An exposed protein strand poses a double chemical problem: its backbone needs hydrogen-bond partners, while its greasy side chains need shelter from water. Our site, on a spore coat protein U domain-containing protein from Burkholderiales, presented both, with polar and acidic residues mixed in. All the structures and outcomes here came from modelling, so take them as plausible predictions that no experiment has checked.

The target sequence: MRIRPSAFVAASSLAVLAVSTSVWADTNFTNAPNGAHYRQGSVEPVCTISGLNVSCTGTEIAGVGNTDADLVLSVSYSATVDCTNRGGKLVPVKTRITTASSNDEDTDVRNGTLFVSAINVSNPPTEQAFKDAATCPNGNWTKSMPAGSPTVSGFTYTLTFDGLNAPVVIIVFPAS

The starting 73-residue minibinder: MKEFFIKGALVPVEDKEKSEKILKLKAELEKEGKLKDFHIVDLEFDGKKFKIYQFVVEKEEDAKLIQEFLRKN

Folding the sequences together gives this model.
């Protein structure tokens, strides 16, 4: 059965560094005030990965009364850092850094409608941040990061109404 | 130009009926050659456990069909 590593390879192939990937939402209005629905003319948010940037579209949800919501976009990045000792031995170390972006101004309730702003994460970790996160075998190794090493390894977008235990809208890009 | 569309479905782990419907949809899409890949991701919110079933397709219309199926079920 070594011939069928399909699930692992397919997920890696979607590291669409050559192309953009659109990731669609799952919406469950049981996780919202009674009567909540997308406003006429609005559509579900969609997130797009382009290089190291993750951008998600806005939307409008009517029927929410005065209930506000929290919007969180959490992006994970992975990179390889090469550890090299004085003898020229090289040990590659994979590391992962996760950032989160949320803001009270990303969502607003007016006249029973929740307005959800577009949200963008476009400030990936620096090379130094990845090096700092990497652990070489000891302090005598020199760290370097190959060009093009960083990737978006995953993200999670959640929109959660105050007082509720699960998101009304979730978008996940799998890192597995 | 390569474009991929990922459509996910968040399901509480105890909802076996919805999980079975999603896996049947997966099998149908595979048989029709529409499914490029499929992933299951474990998630937790506020102590409750969920799975996201993720369909990867190369055509937007196939993502829309999955979305409509999930809305009906």

The binder's first strand paired with the target's backbone at Ser22 and Trp24. Two more strands covered the target's Ile170, Val172 and Pro174, and a helix leaned on Trp24. Each design was one mutation away from the current lead, initially this starting sequence.

## Arginine at 5

We begin with p.Phe5Arg, which was predicted to diminish binding sharply. The binder's phenylalanine had rested against the target's Ser22 and Trp24; with arginine, the model found no convincing bound arrangement. A flexible, charged chain probably made a poor substitute for a ring beside tryptophan.

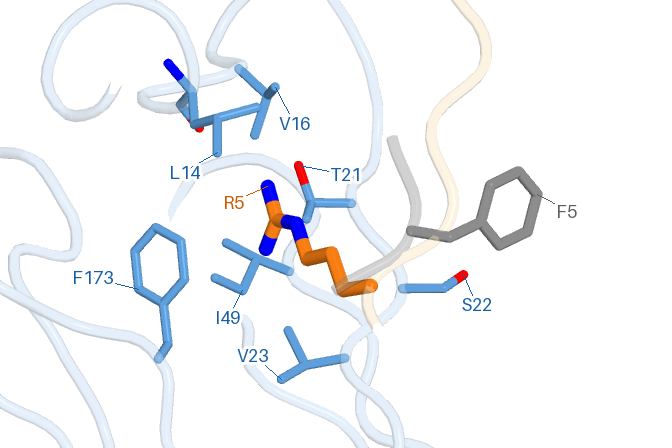
p.Phe5Arg overlaid on the earlier pose, with the old side chain gray, the new one orange and target residues, including Thr21, Ser22 and Val23, blue. Dashes in these pictures mark polar contacts in a single prediction; some don't hold up in repeat predictions, and the text doesn't count them.

## Lysine at 3

The predicted effect of p.Glu3Lys was positive, and this design became the current lead. Both side chains only grazed the target's Ser20, so the contacts did not explain the gain.

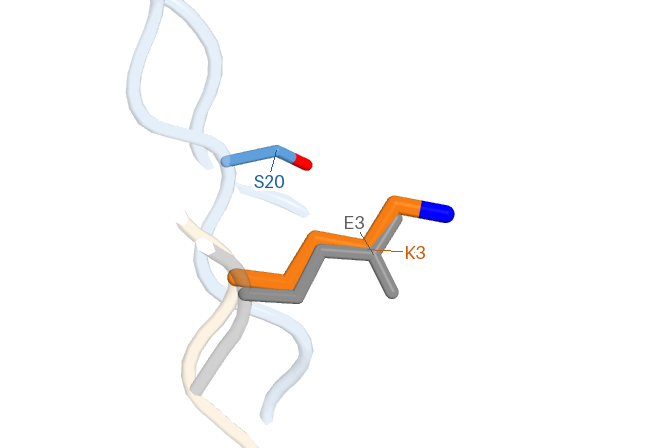
p.Glu3Lys beside target Ser20.

## Glutamate at 4

Next door, p.Phe4Glu scored below the current lead and was set aside. The backbone hydrogen bonds to the target's Ser20 and Ser22 survived, but the ring's contacts with Val19 and Thr21 vanished, apparently with nothing in return.

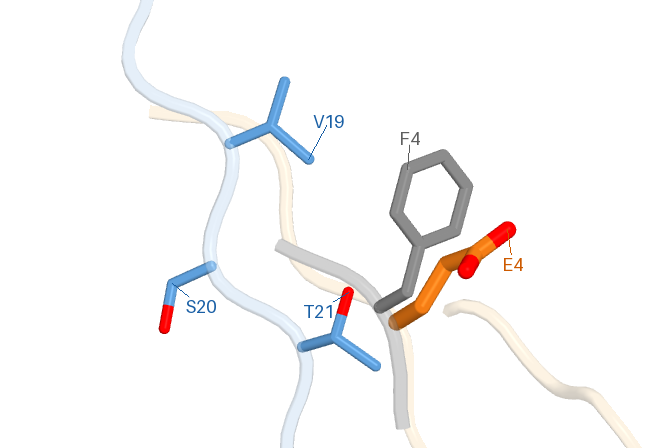
p.Phe4Glu with target Val19, Ser20 and Thr21.

## Glutamate at 52

On the third strand, p.Ile52Glu was predicted to diminish binding severely. Isoleucine had nestled against the target's Ile170 and Val172, whereas the glutamate design could not be placed reliably. Burying a carboxylate among hydrocarbons likely cost too much hydration.

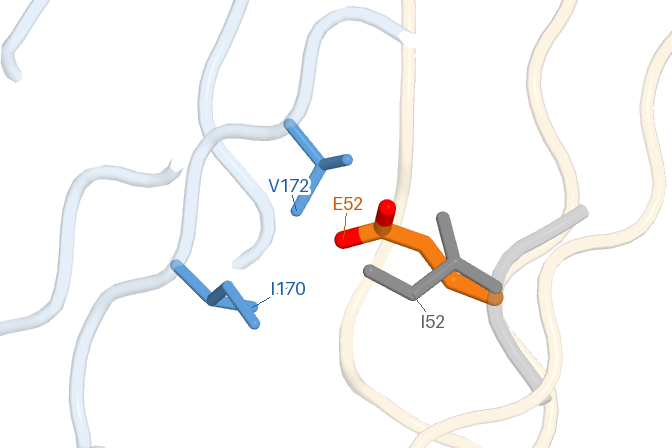
p.Ile52Glu overlaid on the earlier pose, near target Ile170 and Val172.

## Tyrosine at 64

In the helix, p.Lys64Tyr had a strongly negative predicted effect. Lysine had lain against the target's Trp24, and tyrosine left the binding mode uncertain. Perhaps a rigid ring could not fit where a flexible chain had.

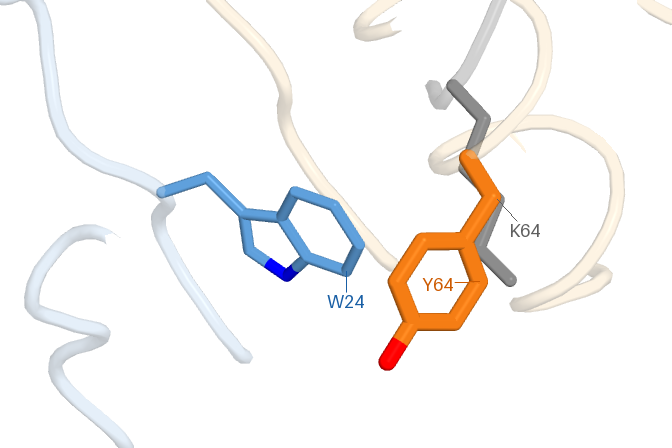
p.Lys64Tyr beside target Trp24.

## Phenylalanine at 52

p.Ile52Phe was predicted to boost binding and was carried forward. The ring kept contact with the target's Val172, though in this model it lost Ile170. Together with the glutamate result, that suggested a nonpolar spot with room for a larger side chain.

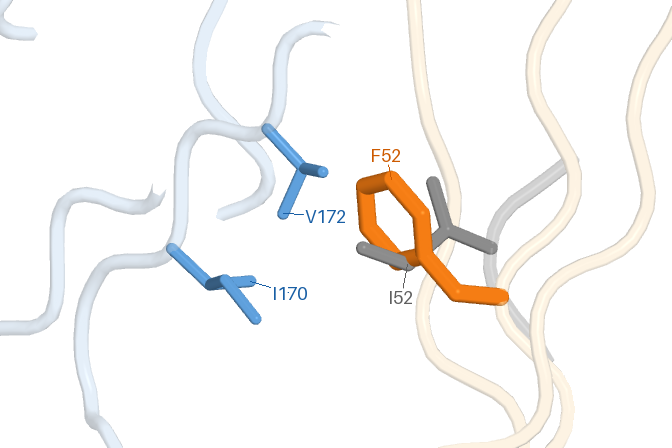
p.Ile52Phe with target Ile170 and Val172.

## Aspartate at 45

The design with p.Phe45Asp scored far below the current lead. This second-strand ring had spanned the target's Thr158, Ala166, Pro167 and Ile170. With aspartate no dependable complex emerged, presumably because a short, charged group could not cover that largely nonpolar patch.

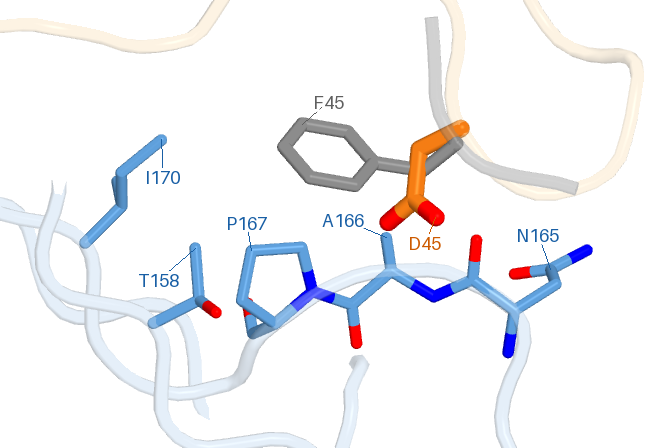
p.Phe45Asp overlaid on the earlier pose, among target Thr158, Ala166, Pro167 and Ile170.

## Position 4 revisited

Made on a binder now carrying Phe52, p.Phe4Glu scored above the current lead and replaced it. Again the backbone bonds held and the target's Val19 was lost, but this time glutamate both lay against Thr21 and hydrogen-bonded to it. That may have repaid the missing ring, although the contacts did not reveal why it happened only in this background.

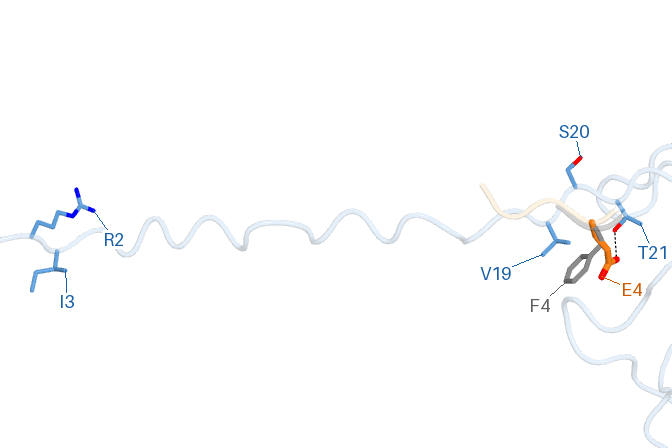
p.Phe4Glu with target Val19, Ser20 and Thr21.

## Alanine at 7

For p.Lys7Ala, the predicted effect was large and negative. Lysine had pressed on the target's Trp24 and hydrogen-bonded to the backbone of Ala25; alanine merely brushed Trp24. Lysine's long hydrocarbon stem and polar tip had seemingly done two jobs that a methyl group could not.

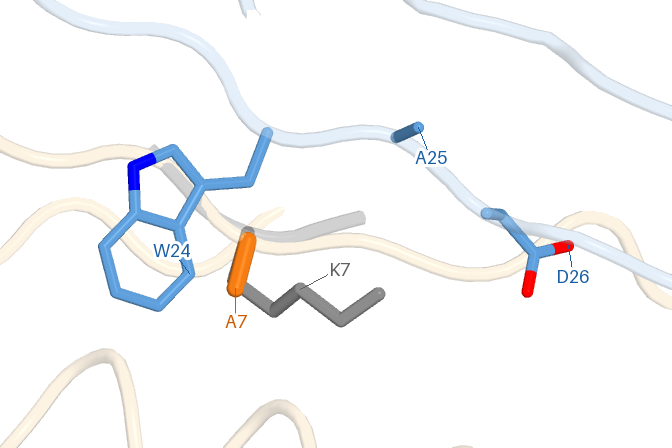
p.Lys7Ala with target Trp24, Ala25 and Asp26.

## Alanine at 10

p.Leu10Ala was predicted to diminish binding greatly. Leucine had touched the target's Ile170 while its backbone bonded to Asp26, and the alanine design had no trustworthy placement. Alanine retained the same backbone groups, so the missing nonpolar bulk was the likelier cause.

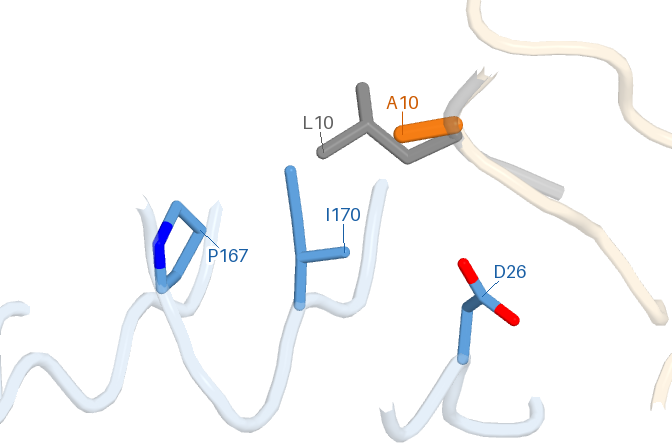
p.Leu10Ala overlaid on the earlier pose, near target Asp26, Pro167 and Ile170.

## Methionine at 54

With p.Gln54Met, the predicted effect was positive, giving us a new current lead. Glutamine had hydrogen-bonded to the backbone of the target's Val172 and touched Pro174. Methionine gave up that bond but lay against both residues. Here, nonpolar coverage seemed worth more than a hydrogen bond that water could also supply.

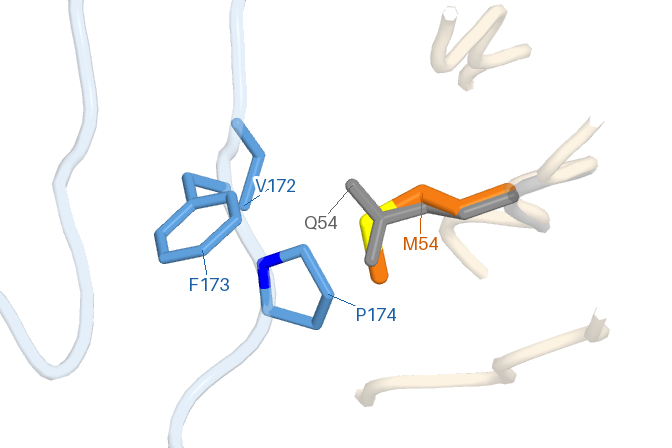
p.Gln54Met with target Val172, Phe173 and Pro174.

## Phenylalanine at 10

p.Leu10Phe scored well below the current lead. It preserved leucine's backbone bond to the target's Asp26 and its contacts with Pro167 and Ile170, and even added packing against Asp26. The ring may have crowded that acidic residue. Taken with alanine, this pointed to a narrow size preference.

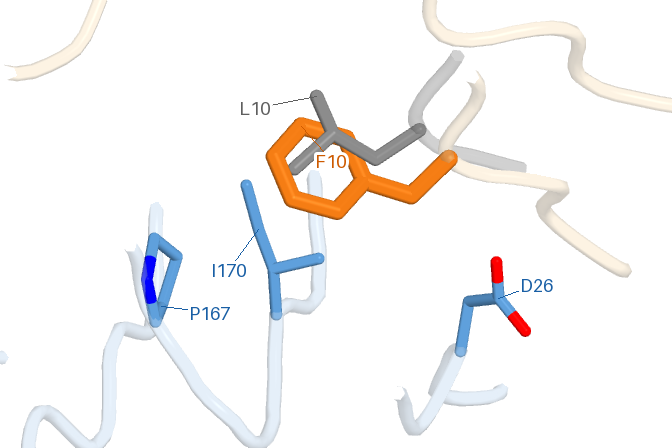
p.Leu10Phe with target Asp26, Pro167 and Ile170.

## Tyrosine at 45

p.Phe45Tyr added just a hydroxyl, and was predicted to diminish binding steeply. Phenylalanine's fit across the target's Thr158, Ala166, Pro167 and Ile170 gave way to an unresolved binding mode. As with aspartate, the patch appeared to reject polar oxygen, though extra length might also have mattered.

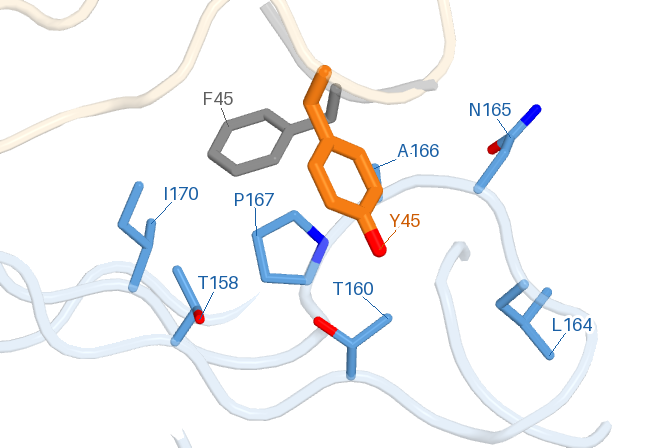
p.Phe45Tyr overlaid on the earlier pose, among target Thr158, Ala166, Pro167 and Ile170.

## Leucine at 39

The predicted effect of p.His39Leu was heavily negative. Both residues touched the target's Pro174, so the contacts offered no explanation. A flat ring may simply have suited proline better than a branched chain.

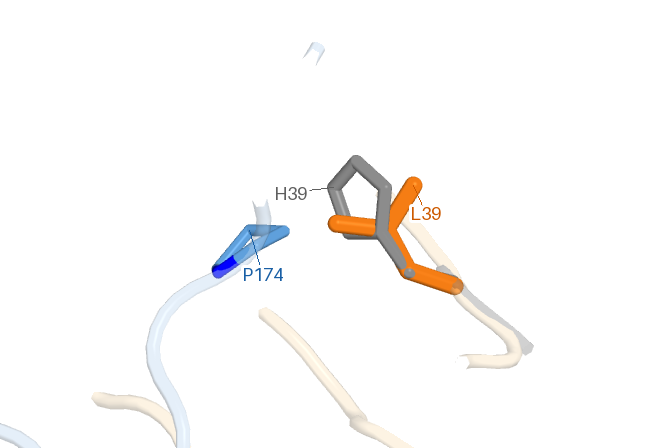
p.His39Leu beside target Pro174.

## Proline at 48

p.Lys48Pro scored far below the current lead. Proline turned a glancing touch on the target's Asn165 into firmer contact, but the binder's Phe45 lost Thr158. Proline restricts the backbone and lacks an amide hydrogen, so it may have distorted the hairpin holding Phe45.

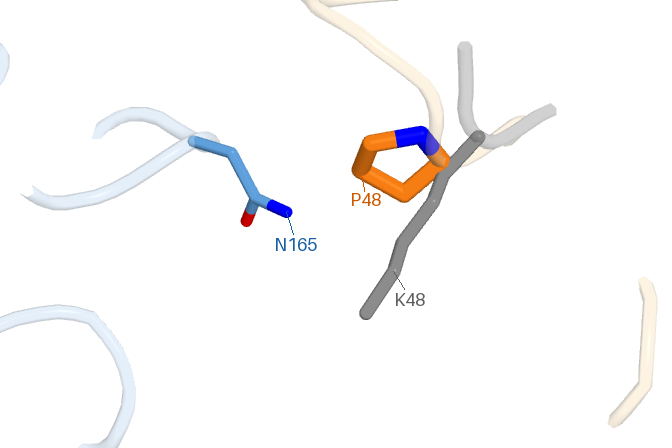
p.Lys48Pro beside target Asn165.

## Serine at 50

p.Phe50Ser was predicted to diminish binding. The ring had covered the target's Ala166, while serine made no lasting contact. The binder's Leu10 also lost Pro167, and its Phe45 lost Thr158, suggesting that Phe50 had braced a nonpolar cluster.

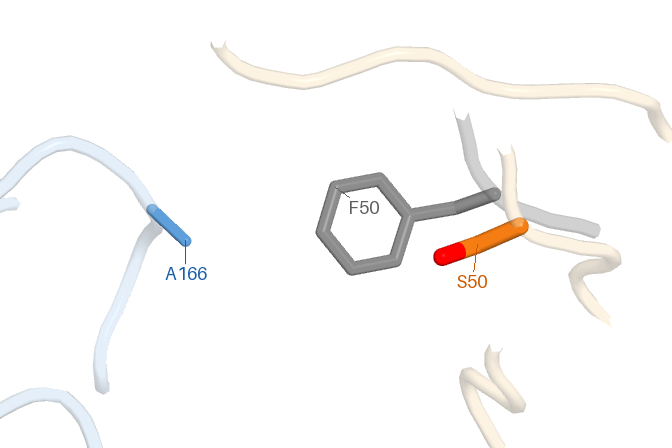
p.Phe50Ser beside target Ala166.

## Alanine at 8

The design bearing p.Gly8Ala scored a long way below the current lead. Glycine had only skimmed the target's Trp24 and Asp26, yet alanine yielded no credible complex. Possibly this spot required glycine's backbone freedom or had no room for a methyl group.

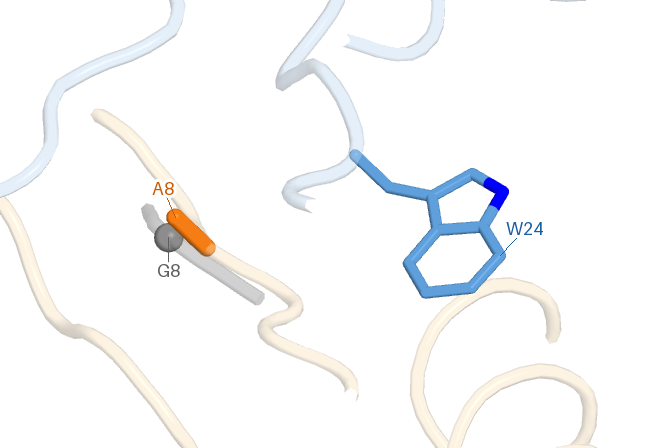
p.Gly8Ala beside target Trp24.

## Methionine at 63

p.Ala63Met had a strongly negative predicted effect. Like alanine, methionine touched the target's Trp24, and the binder's Lys7 gained a salt bridge to target Glu44. However, the binder's Lys7 and Glu60 lost Trp24, and its Phe5 lost Ser22. The extra bulk probably pushed those neighbors out of place.

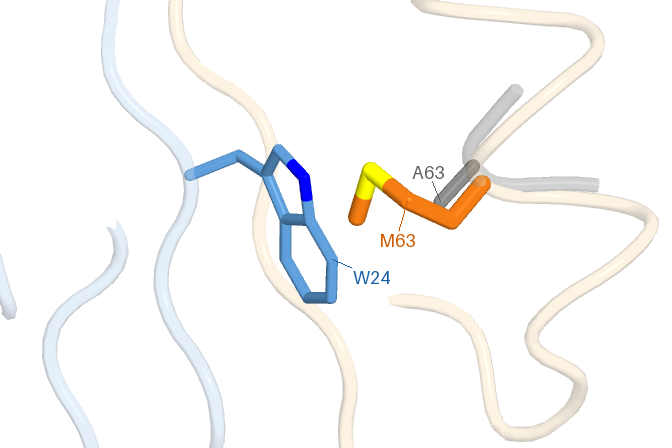
p.Ala63Met beside target Trp24.

## What the target asked for

The best design overall carried p.Glu3Lys/p.Phe4Glu/p.Ile52Phe/p.Gln54Met. It scored far above the start, with a confidently modelled interface in which its Phe52 touched both Ile170 and Val172 of the target.

Its sequence: MKKEFIKGALVPVEDKEKSEKILKLKAELEKEGKLKDFHIVDLEFDGKKFKFYMFVVEKEEDAKLIQEFLRKN

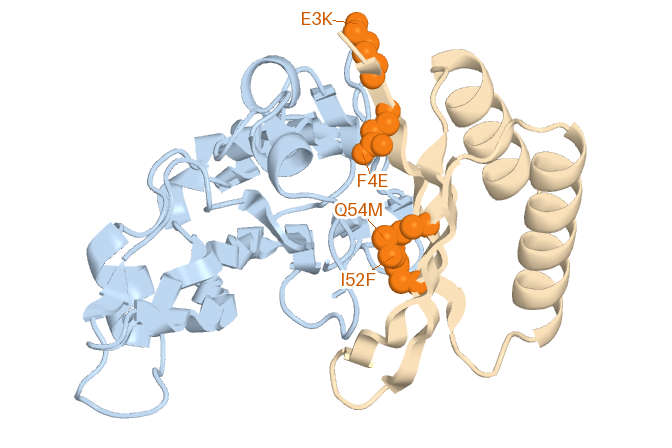
The final complex, with the target pale blue, the binder pale orange and side chains differing from the start as orange spheres.

So what did the predictions favor? They kept the strand pairing from binder residues 2, 4 and 6 to the target's backbone between Ala18 and Trp24, with the binder's Ile6 against target Thr21, Val23 and Phe173. Glutamate at binder position 4 helped in the background where it engaged Thr21, and lysine was preferred at 3.

Around the target's Trp24, they favored a close-fitting collar on the binder: aromatic Phe5, long and flexible Lys7 and Lys64, and small Ala63, with Gly8 nearby and the untested Glu60 and Gln67 alongside.

Across the target's stretch from Ala166 to Pro174, they favored well-sized nonpolar side chains on the binder: leucine at 10, phenylalanine at 45, 50 and 52, and methionine at 54, with histidine retained at 39.

The predictions argued against charges or hydroxyls in that patch, extra bulk around Trp24, trimming Lys7, resizing Leu10 and placing proline at 48. A new contact was a poor bargain whenever the established ones came apart around it.